The target was PTS mannose transporter subunit IIA from Amedibacillus dolichus, possibly just one domain of it: MNKEIVICTHGKFGEELVHSAEMIVGPMKNIKVFSLLPAVDPFTYRSQVEQYISSKPETGFLCMTDLYGGTPSNVLASLIPLGNIHVITGLNLAMLIEVYSQLDYKEIKDLADCALKILKLSGYNVNEELTKMMKKKEG

The starting binder was an 81-residue miniprotein: NEELKEALNRIKDSVKIFLEQVKELPKEERIELLEMAIDAMENFLDYYEEKYEENPDEDTKKIIEFVKKQIEIMKKELEKQ

Predicted complex (target, then binder):
């Protein structure tokens, strides 16, 4: 099954996140971004996302979005019965890079699980990490 | 043949899981999400019906009939709300 990443976010967050990821890993393929801009009618936004995904029934989509329960999230949730998507929230740079690196090697469900694991593990309190390093050097 | 069977099973399981999950939502959210999902499935059906009109084949016909059944299941669930 061919696999793609779909990113749906409030504003240009998703678009700019992809640009940031490309600074790190080079040009990226098989990613489609749908930005919910302030002036965009929610019905029009829904139609664009729905048409893209429903036109590719033989492609598997990992759908990534920002906030649970927002318009982008609800649009994606409504497409779950099509059977070719998995939807995850909390999109960040680490998740995107990890999912992209594994896109050719994992099933969509496993990619979703992997991304959510990265979401939980990617945050650090840098002050605390530096303090730990200083204590180790003194001991 | 195996690809068709796998595709139909994915749709069936996804509809089943979706219907179980929406029950956990407040009534207004359940109805809205069900209506959106039915609309999406009808667009999915339109895609395959158009494909069948352009190039009739047995696998496409089976997908059409299967998707129609799933839409009926979802509409019945909507009526219960």
């Amino acid at each position: 099954m061919n696999k793609e990443i779909v990113i749906c976010t409030h504003g240009k967050f998703g678009e700019e996140l992809v640009h940031s990821a490309e600074m790190i890993v080079g040009p990226m393929k098989n990613i489609k971004v749908f930005s919910l801009l302030p002036a965009v009618d929610p019905f029009t936004y829904r139609s664009q996302v729905e048409q893209y995904i429903s036109s590719k029934p033989e492609t598997g989509f990992l759908c990534m979005t920002d906030l649970y329960g927002g318009t982008p999230s609800n649009v994606l949730a409504s497409l779950i019965p099509l059977g070719n998507i998995h939807v995850i929230t909390g999109l960040n740079l680490a998740m995107l890079i990890e999912v992209y690196s594994q896109l050719d090697y994992k099933e969509i469900k496993d990619l979703a699980d992997c991304a959510l694991k990265i979401l939980k593990l990617s945050g650090y309190n840098v002050n605390e990490e530096l303090t730990k390093m200083m204590k180790k050097k003194e001991g | 043949n195996e690809e068709l069977k796998e595709a139909l099973n994915r749709i069936k399981d996804s509809v089943k899981i979706f219907l179980e999950q929406v029950k956990e939502l407040p009534k207004e959210e359940r109805i809205e999400l069900l209506e959106m999902a039915i609309d999406a499935m009808e667009n999915f059906l339109d895609y395959y019906e158009e494909k069948y009109e352009e190039n009739p084949d047995e696998d496409t016909k089976k997908i059409i009939e299967f998707v129609k059944k799933q839409i009926e299941i979802m509409k019945k669930e909507l009526e219960k709300q």

The site comprised two helical stretches of the target, from Arg46 to Ser55 and from Asn74 to Leu82, with loop residues such as Pro57, Glu58 and Gly83 alongside. The binder's first helix met target Pro81, while its second ran across target Ser78, Leu82, Glu50 and Pro57. All the structures and binding outcomes here were computed, and none was measured.

We begin with the binder replacements Met36→Trp, Ala37→Gly and Asn43→Phe, under which predicted affinity held about steady. The pose, however, changed. Met36 had lain against target Arg46, Val75 and Ser78, whereas Trp36 met Ala77 and Pro81. Gly37 lost alanine's contacts with target Ser78 and Pro81, and Phe43 traded a hydrogen bond to target Glu50 for packing against Thr71 and Asn74. The starting design stayed in place.

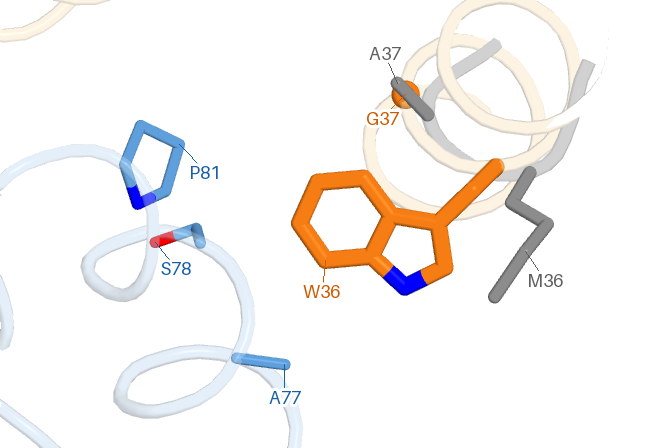
Met36→Trp and Ala37→Gly near target Ala77, Ser78 and Pro81, with the old binder laid onto the new pose; in the close-ups, old side chains are gray, new ones orange and target residues blue. Each close-up shows one of several predicted models, with close polar atoms joined by dashes; the text counts only contacts that most of the models share.

For Arg10→Ala with Leu33→Arg, modelled affinity was severely compromised, and no reliable pose emerged. The binder's Arg10 had only grazed target Met1 and Gly83, while Leu33 had rested on target Ser78. A long, charged side chain may have fitted poorly where leucine had packed, but either replacement could have been responsible.

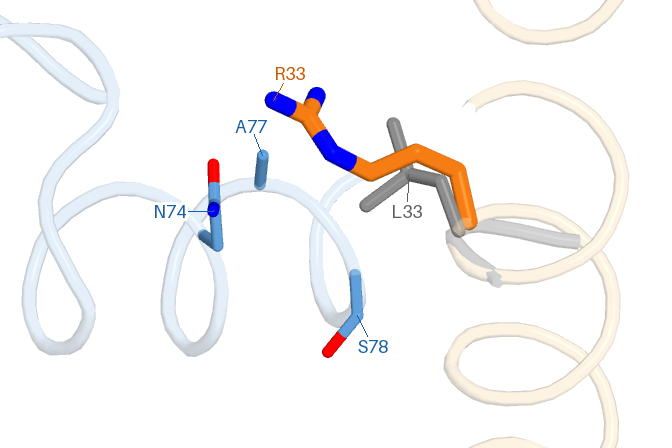
Leu33→Arg, laid onto the earlier pose, with target Asn74, Ala77 and Ser78.

Arg10→His with Lys51→Arg was strongly unfavorable for predicted binding. The model could not place this mutant with confidence, although the binder's Arg10 had merely brushed target Met1 and Gly83, and its Lys51 had hardly reached target Glu58. Such light contacts did not explain so large a loss.

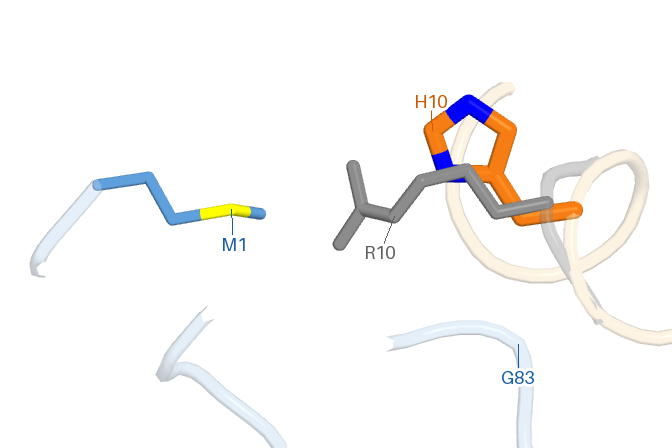
Arg10→His beside target Met1 and Gly83.

Under Ser14→Val and Ala37→Asn, expected affinity fell steeply, again without a trustworthy pose. Both original side chains were small and sat against target Pro81, with the binder's Ala37 also touching target Ser78. Larger ones may have held the helices away from that surface.

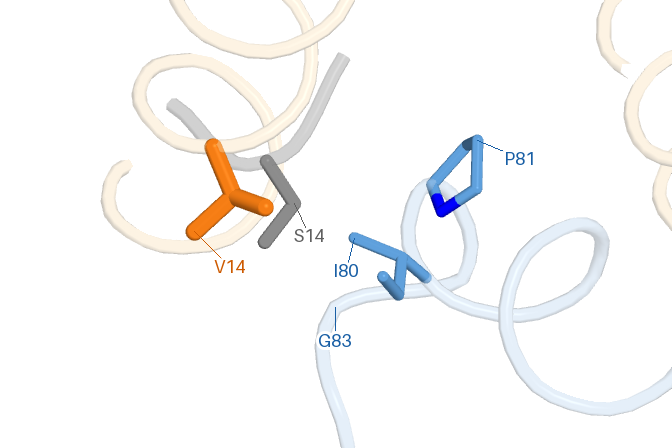
Ser14→Val, laid onto the earlier pose, with target Ile80, Pro81 and Gly83.

With Ala37→Lys, Phe44→Tyr and Tyr47→Asp, computed affinity was badly impaired and the pose was uncertain. The binder's Phe44 had covered target Ser54, Pro57 and Leu82, and its Tyr47 had lain on target Ser55 and Pro57. Adding a hydroxyl to one ring, replacing the other with a carboxylate and putting lysine beside target Pro81 plausibly made this face too polar.

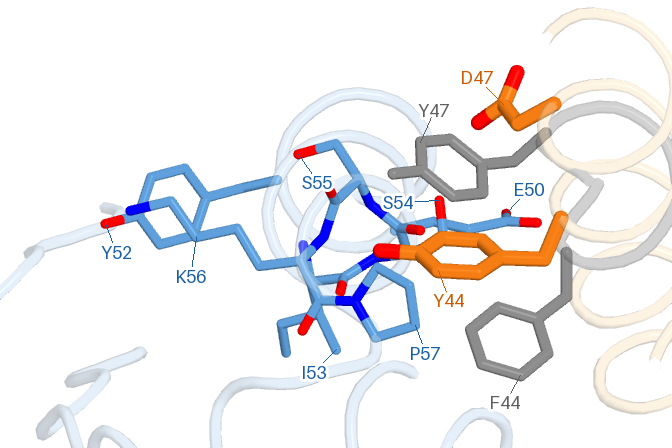
Phe44→Tyr and Tyr47→Asp, laid onto the earlier pose, with target Glu50 and the stretch from Tyr52 to Pro57.

Arg10→Ser with Phe44→Ile was unfavorable for modelled binding, and gave no dependable pose. Isoleucine kept binder position 44 nonpolar, but it branches close to the backbone and may have suited the space between target Pro57 and Leu82 less well. Then again, every mutant lacking the binder's Arg10 had fared poorly, so the cause remained open.

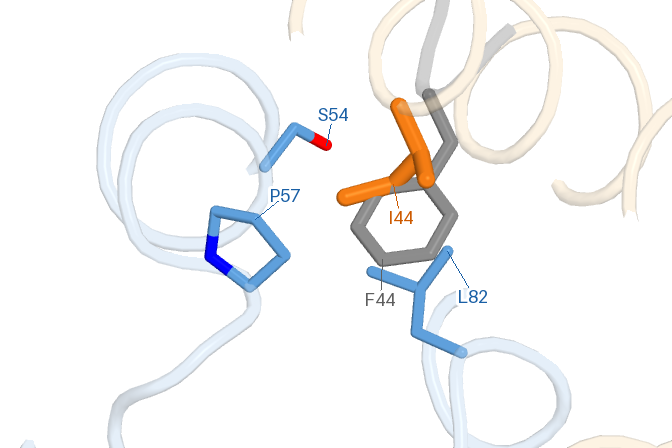
Phe44→Ile among target Ser54, Pro57 and Leu82.

Under Asp46→Gly and Tyr48→Trp, predicted affinity went up. Binder position 46 made no lasting contact with the target in either form, while Trp48 lay against target Pro57 as the tyrosine had. Proline stacks well on aromatic rings, so the broader indole may have helped, though the two replacements were not tested separately. This mutant became the best design so far.

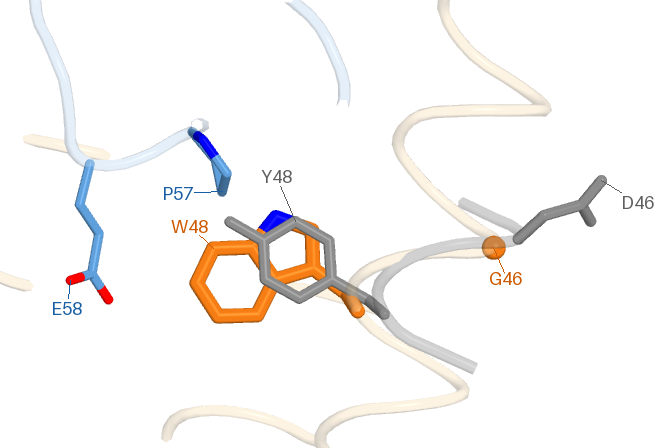
Tyr48→Trp and Asp46→Gly, shown with target Pro57 and Glu58.

For Ser14→Gly with Ala37→Pro, expected affinity was heavily compromised, and no convincing complex formed. The binder's Ser14 had touched target Pro81, and its Ala37 target Ser78. Proline cannot donate the backbone hydrogen bond a helix needs, so it may have distorted the binder's second helix right at the interface.

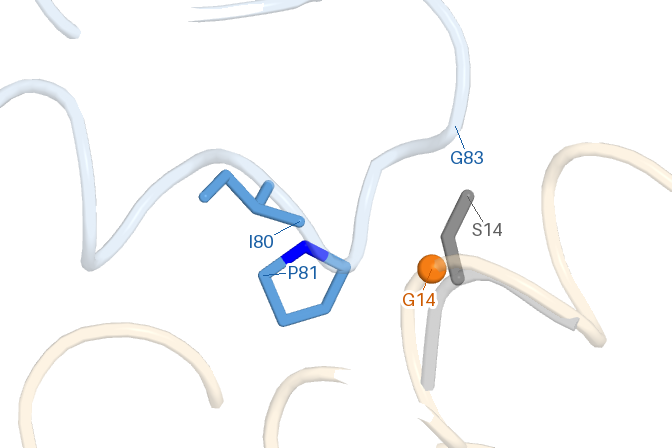
Ser14→Gly near target Ile80, Pro81 and Gly83.

Ser14→Gly with Met74→Leu was favorable for predicted binding. Both original binder residues had packed against target Pro81; now Gly14 just skimmed Ile80 and Pro81, and Leu74, in the third helix, made no steady contact. The binder's Leu33 also left target Ala77 and Ser78, and its Tyr47 left target Ser55. These lost contacts did not explain the gain, but glycine was evidently acceptable here, which pointed to Pro37 as the previous mutant's problem. Both replacements were carried forward.

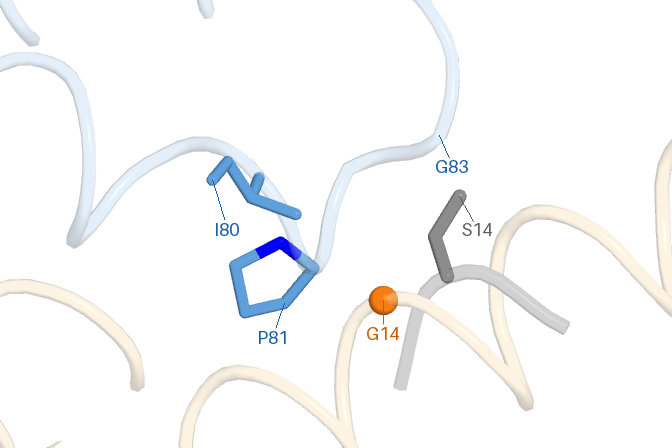
Ser14→Gly with target Ile80, Pro81 and Gly83.

Under Ala37→Tyr and Ala40→Trp, modelled affinity dropped sharply, leaving no credible pose. The binder's Ala37 had sat just within reach of target Ser78, and its Ala40 had nestled against target Glu50 and Leu82. Where methyl groups already reached the target, two large rings probably had no room.

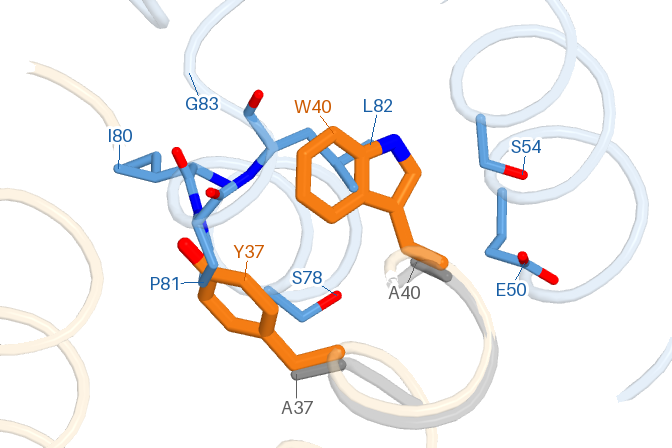
Ala40→Trp and Ala37→Tyr, laid onto the earlier pose, with target residues including Glu50, Ser78, Pro81 and Leu82.

With Ile11→Val, Glu29→Met and Phe44→Leu, computed affinity was reduced. The binder's Val11 grazed target Pro81, Leu82 and Gly83 just as isoleucine had, and its Leu44 kept phenylalanine's contacts with target Pro57 and Leu82. The clearest change was at binder position 29, where methionine could not maintain glutamate's hydrogen bond to target Asn74. That may have contributed.

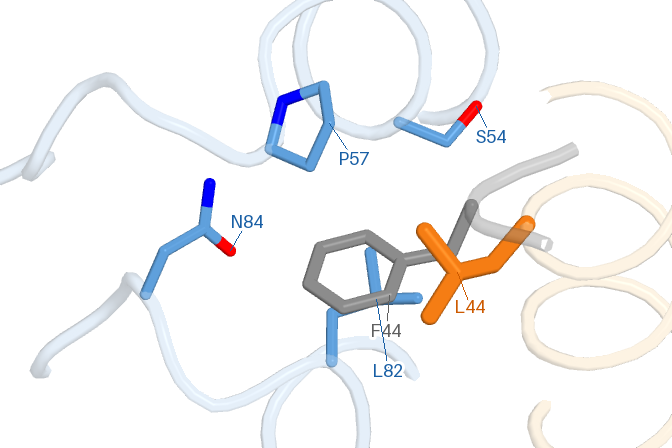
Phe44→Leu among target Ser54, Pro57, Leu82 and Asn84.

Glu32→Tyr, Met41→Val and Trp48→Asn together were very unfavorable for predicted binding. On the binder, Tyr32 lost glutamate's salt bridge to target Arg46, the shorter Val41 scarcely reached target Pro81 and Leu82, and Asn48 gave up tryptophan's packing against target Pro57 and Glu58. Three parts of the interface had thinned at once, so none could be singled out.

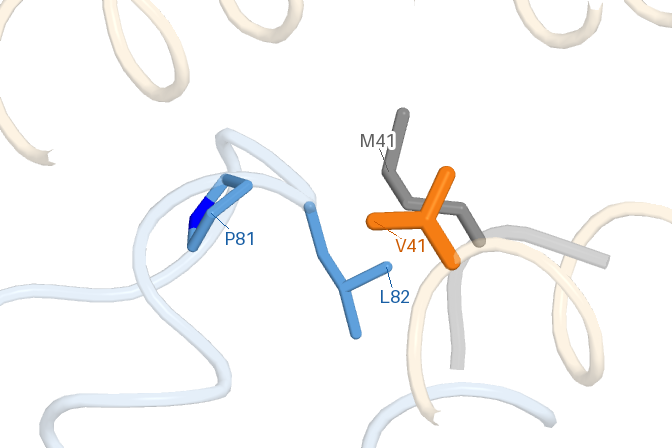
Met41→Val facing target Pro81 and Leu82.

Under Ile17→Thr, Asn43→Lys and Phe44→Leu, expected affinity rose. The binder's Asn43 had hydrogen-bonded to target Glu50 and Ser54; Lys43 formed a salt bridge with Glu50 and lay along Ser54. Its Thr17 gained a faint contact with target Ile80, while Leu44 kept target Leu82 but lost Pro57, as Trp48 also did. Since Leu44 had appeared in a poorer mutant too, the new charge pair was the more likely explanation. All three replacements entered the best design so far.

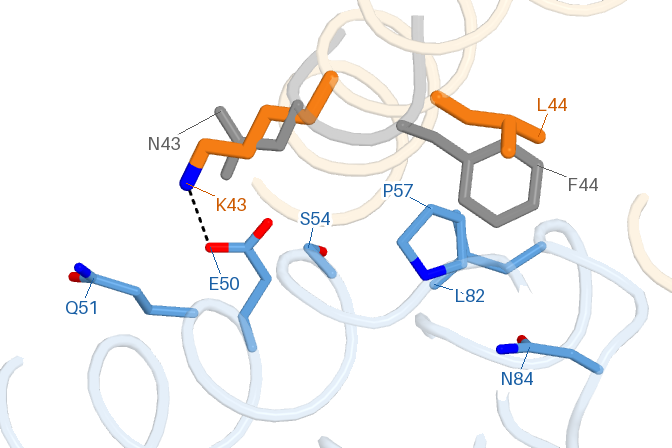
Asn43→Lys and Phe44→Leu, with target residues including Glu50, Ser54, Pro57 and Leu82.

For Phe18→Tyr with Lys43→Met, modelled affinity was greatly weakened, and the binder found no reliable position. Its Phe18 had covered target Ala77, Ser78 and Pro81, where an added hydroxyl might have been costly to bury. Methionine retained much of lysine's length, but lacked the charge to pair with target Glu50.

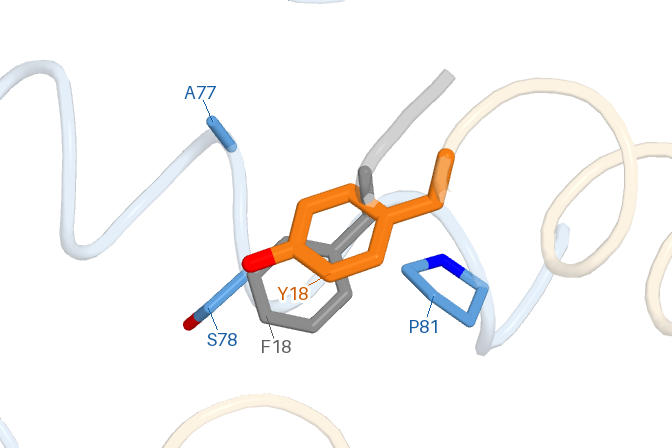
Phe18→Tyr against target Ala77, Ser78 and Pro81.

Val15→Ile with Ala37→Gly was markedly unfavorable for computed binding. The binder's Ile15 still packed against target Pro81, and Gly37, like alanine, only brushed target Ser78. The changes lay elsewhere. Binder residues Thr17, Ala40 and Leu44 gained contacts with target Ile80, Glu50 and Pro57, respectively, but Glu29 and Leu33 let go of target Asn74, and Glu32 lost its salt bridge to target Arg46. Extra bulk on Pro81 or a more flexible helix may have shifted the binder, though this mixed picture did not account for the size of the drop.

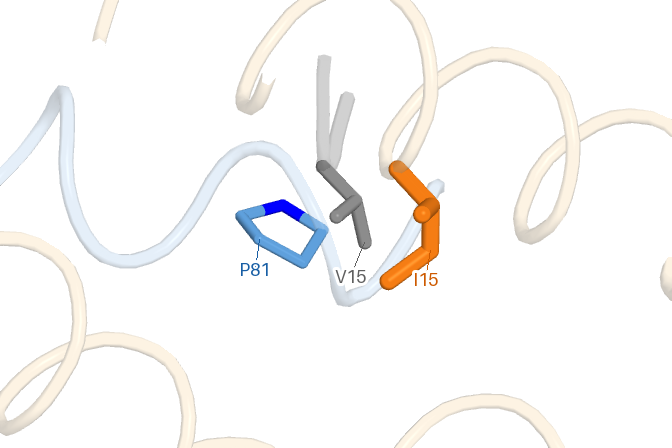
Val15→Ile against target Pro81.

Under Gly14→Ser, Met36→Glu and Ala40→Leu, predicted affinity fell a long way, and the pose became unreliable. Serine, near target Ile80 and Pro81, had been tolerated before, making the other replacements likelier causes. The binder's Glu36 brought a charge where methionine had packed against target Arg46 and Val75, and its Leu40 may have crowded target Glu50 and Leu82.

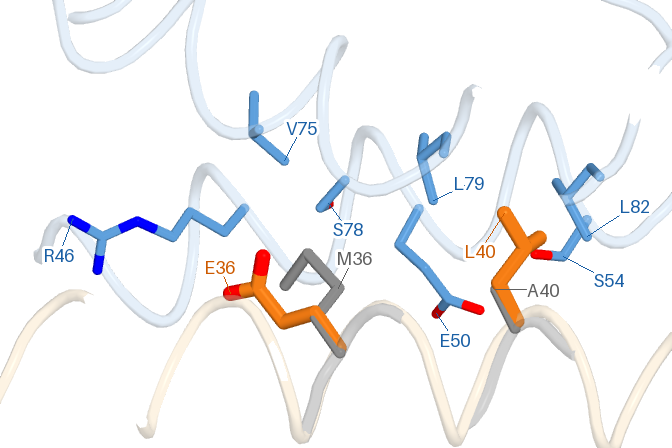
Met36→Glu and Ala40→Leu, laid onto the earlier pose, with target residues including Arg46, Glu50, Val75 and Leu82.

With Gly14→Lys, Met36→Asp and Lys43→Met, expected affinity was again severely compromised, with no pose worth trusting. The mutant put a long side chain by target Pro81, placed a short acid by target Val75, and removed the partner of target Glu50. Neither acid at binder position 36 had appeared in a successful mutant, despite the nearby target Arg46, which suggested that nonpolar packing mattered more there.

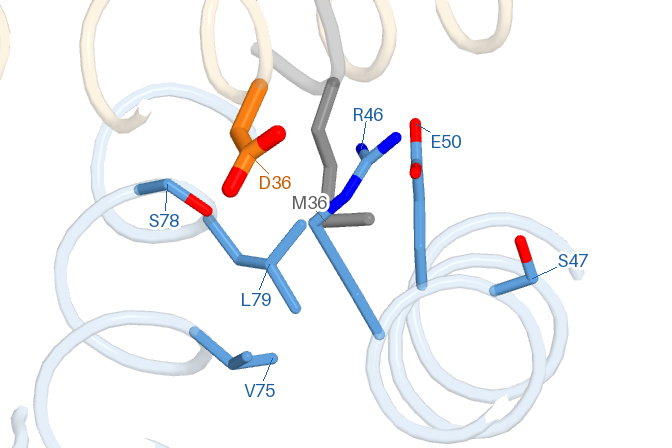
Met36→Asp, with target residues including Arg46, Glu50, Val75 and Ser78.

Leu44→Met with Lys61→Leu was favorable for modelled binding. The binder's Leu44 had packed only against target Leu82, whereas the longer, flexible methionine reached Pro57 as well, and Trp48 returned to that proline. Binder position 61, in the third helix, stayed clear of the target. The gain came even though the binder's Glu29 and Glu32 lost their bonds to target Asn74 and Arg46, so those bonds seemed dispensable. Better coverage of Pro57 may have helped, although an indirect effect of Leu61 could not be excluded. Both replacements were kept.

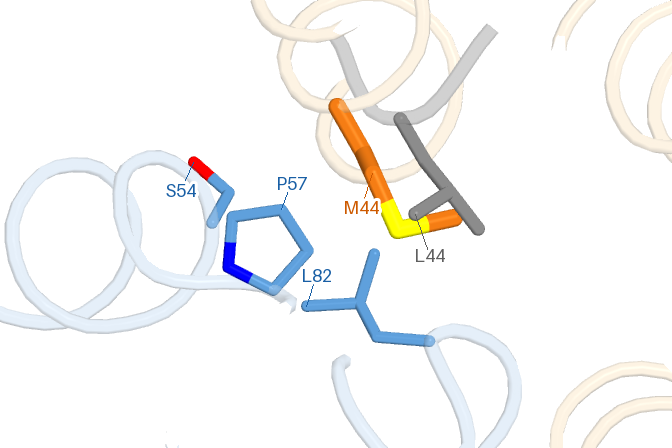
Leu44→Met among target Ser54, Pro57 and Leu82.

That mutant was the best design overall, with a confidently modelled interface and far better predicted binding than the start. It carried Ser14→Gly, Ile17→Thr, Asn43→Lys, Phe44→Met, Asp46→Gly, Tyr48→Trp, Lys61→Leu and Met74→Leu: NEELKEALNRIKDGVKTFLEQVKELPKEERIELLEMAIDAMEKMLGYWEEKYEENPDEDTLKIIEFVKKQIEILKKELEKQ

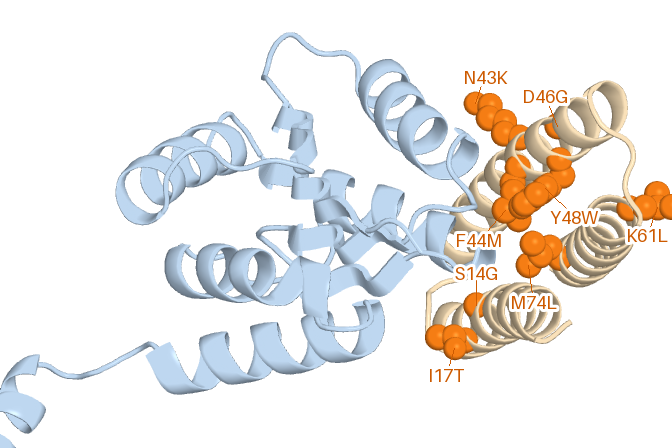
The whole final complex, with the target pale blue, the binder pale orange and side chains that differ from the start as orange spheres.

So what did this target want? Replacements always came in groups, which makes each preference an inference, but the predictions favored nonpolar cover for two target prolines. The binder's Val15, Phe18 and Met41 surrounded target Pro81. Its Met44 spanned target Leu82 and Pro57, and the aromatic Tyr47 and Trp48 completed the cover of Pro57. Farther along, the binder's Leu33 rested on target Asn74, and its Met36 on target Arg46, Val75 and Ser78.

The predictions also favored small residues where the binder came close: glycine or serine at 14, and alanine at 37 and 40. Around the edge they favored positive charge, with the binder's Lys43 paired with target Glu50, Lys51 paired with target Glu58, and Arg10 retained against target Gly83. What they argued against was bulk at binder positions 14, 37 and 40, proline within the second helix, acids at 36, loss of the charge at 43 once it was in place, and short or polar substitutes for the side chains covering the target's prolines.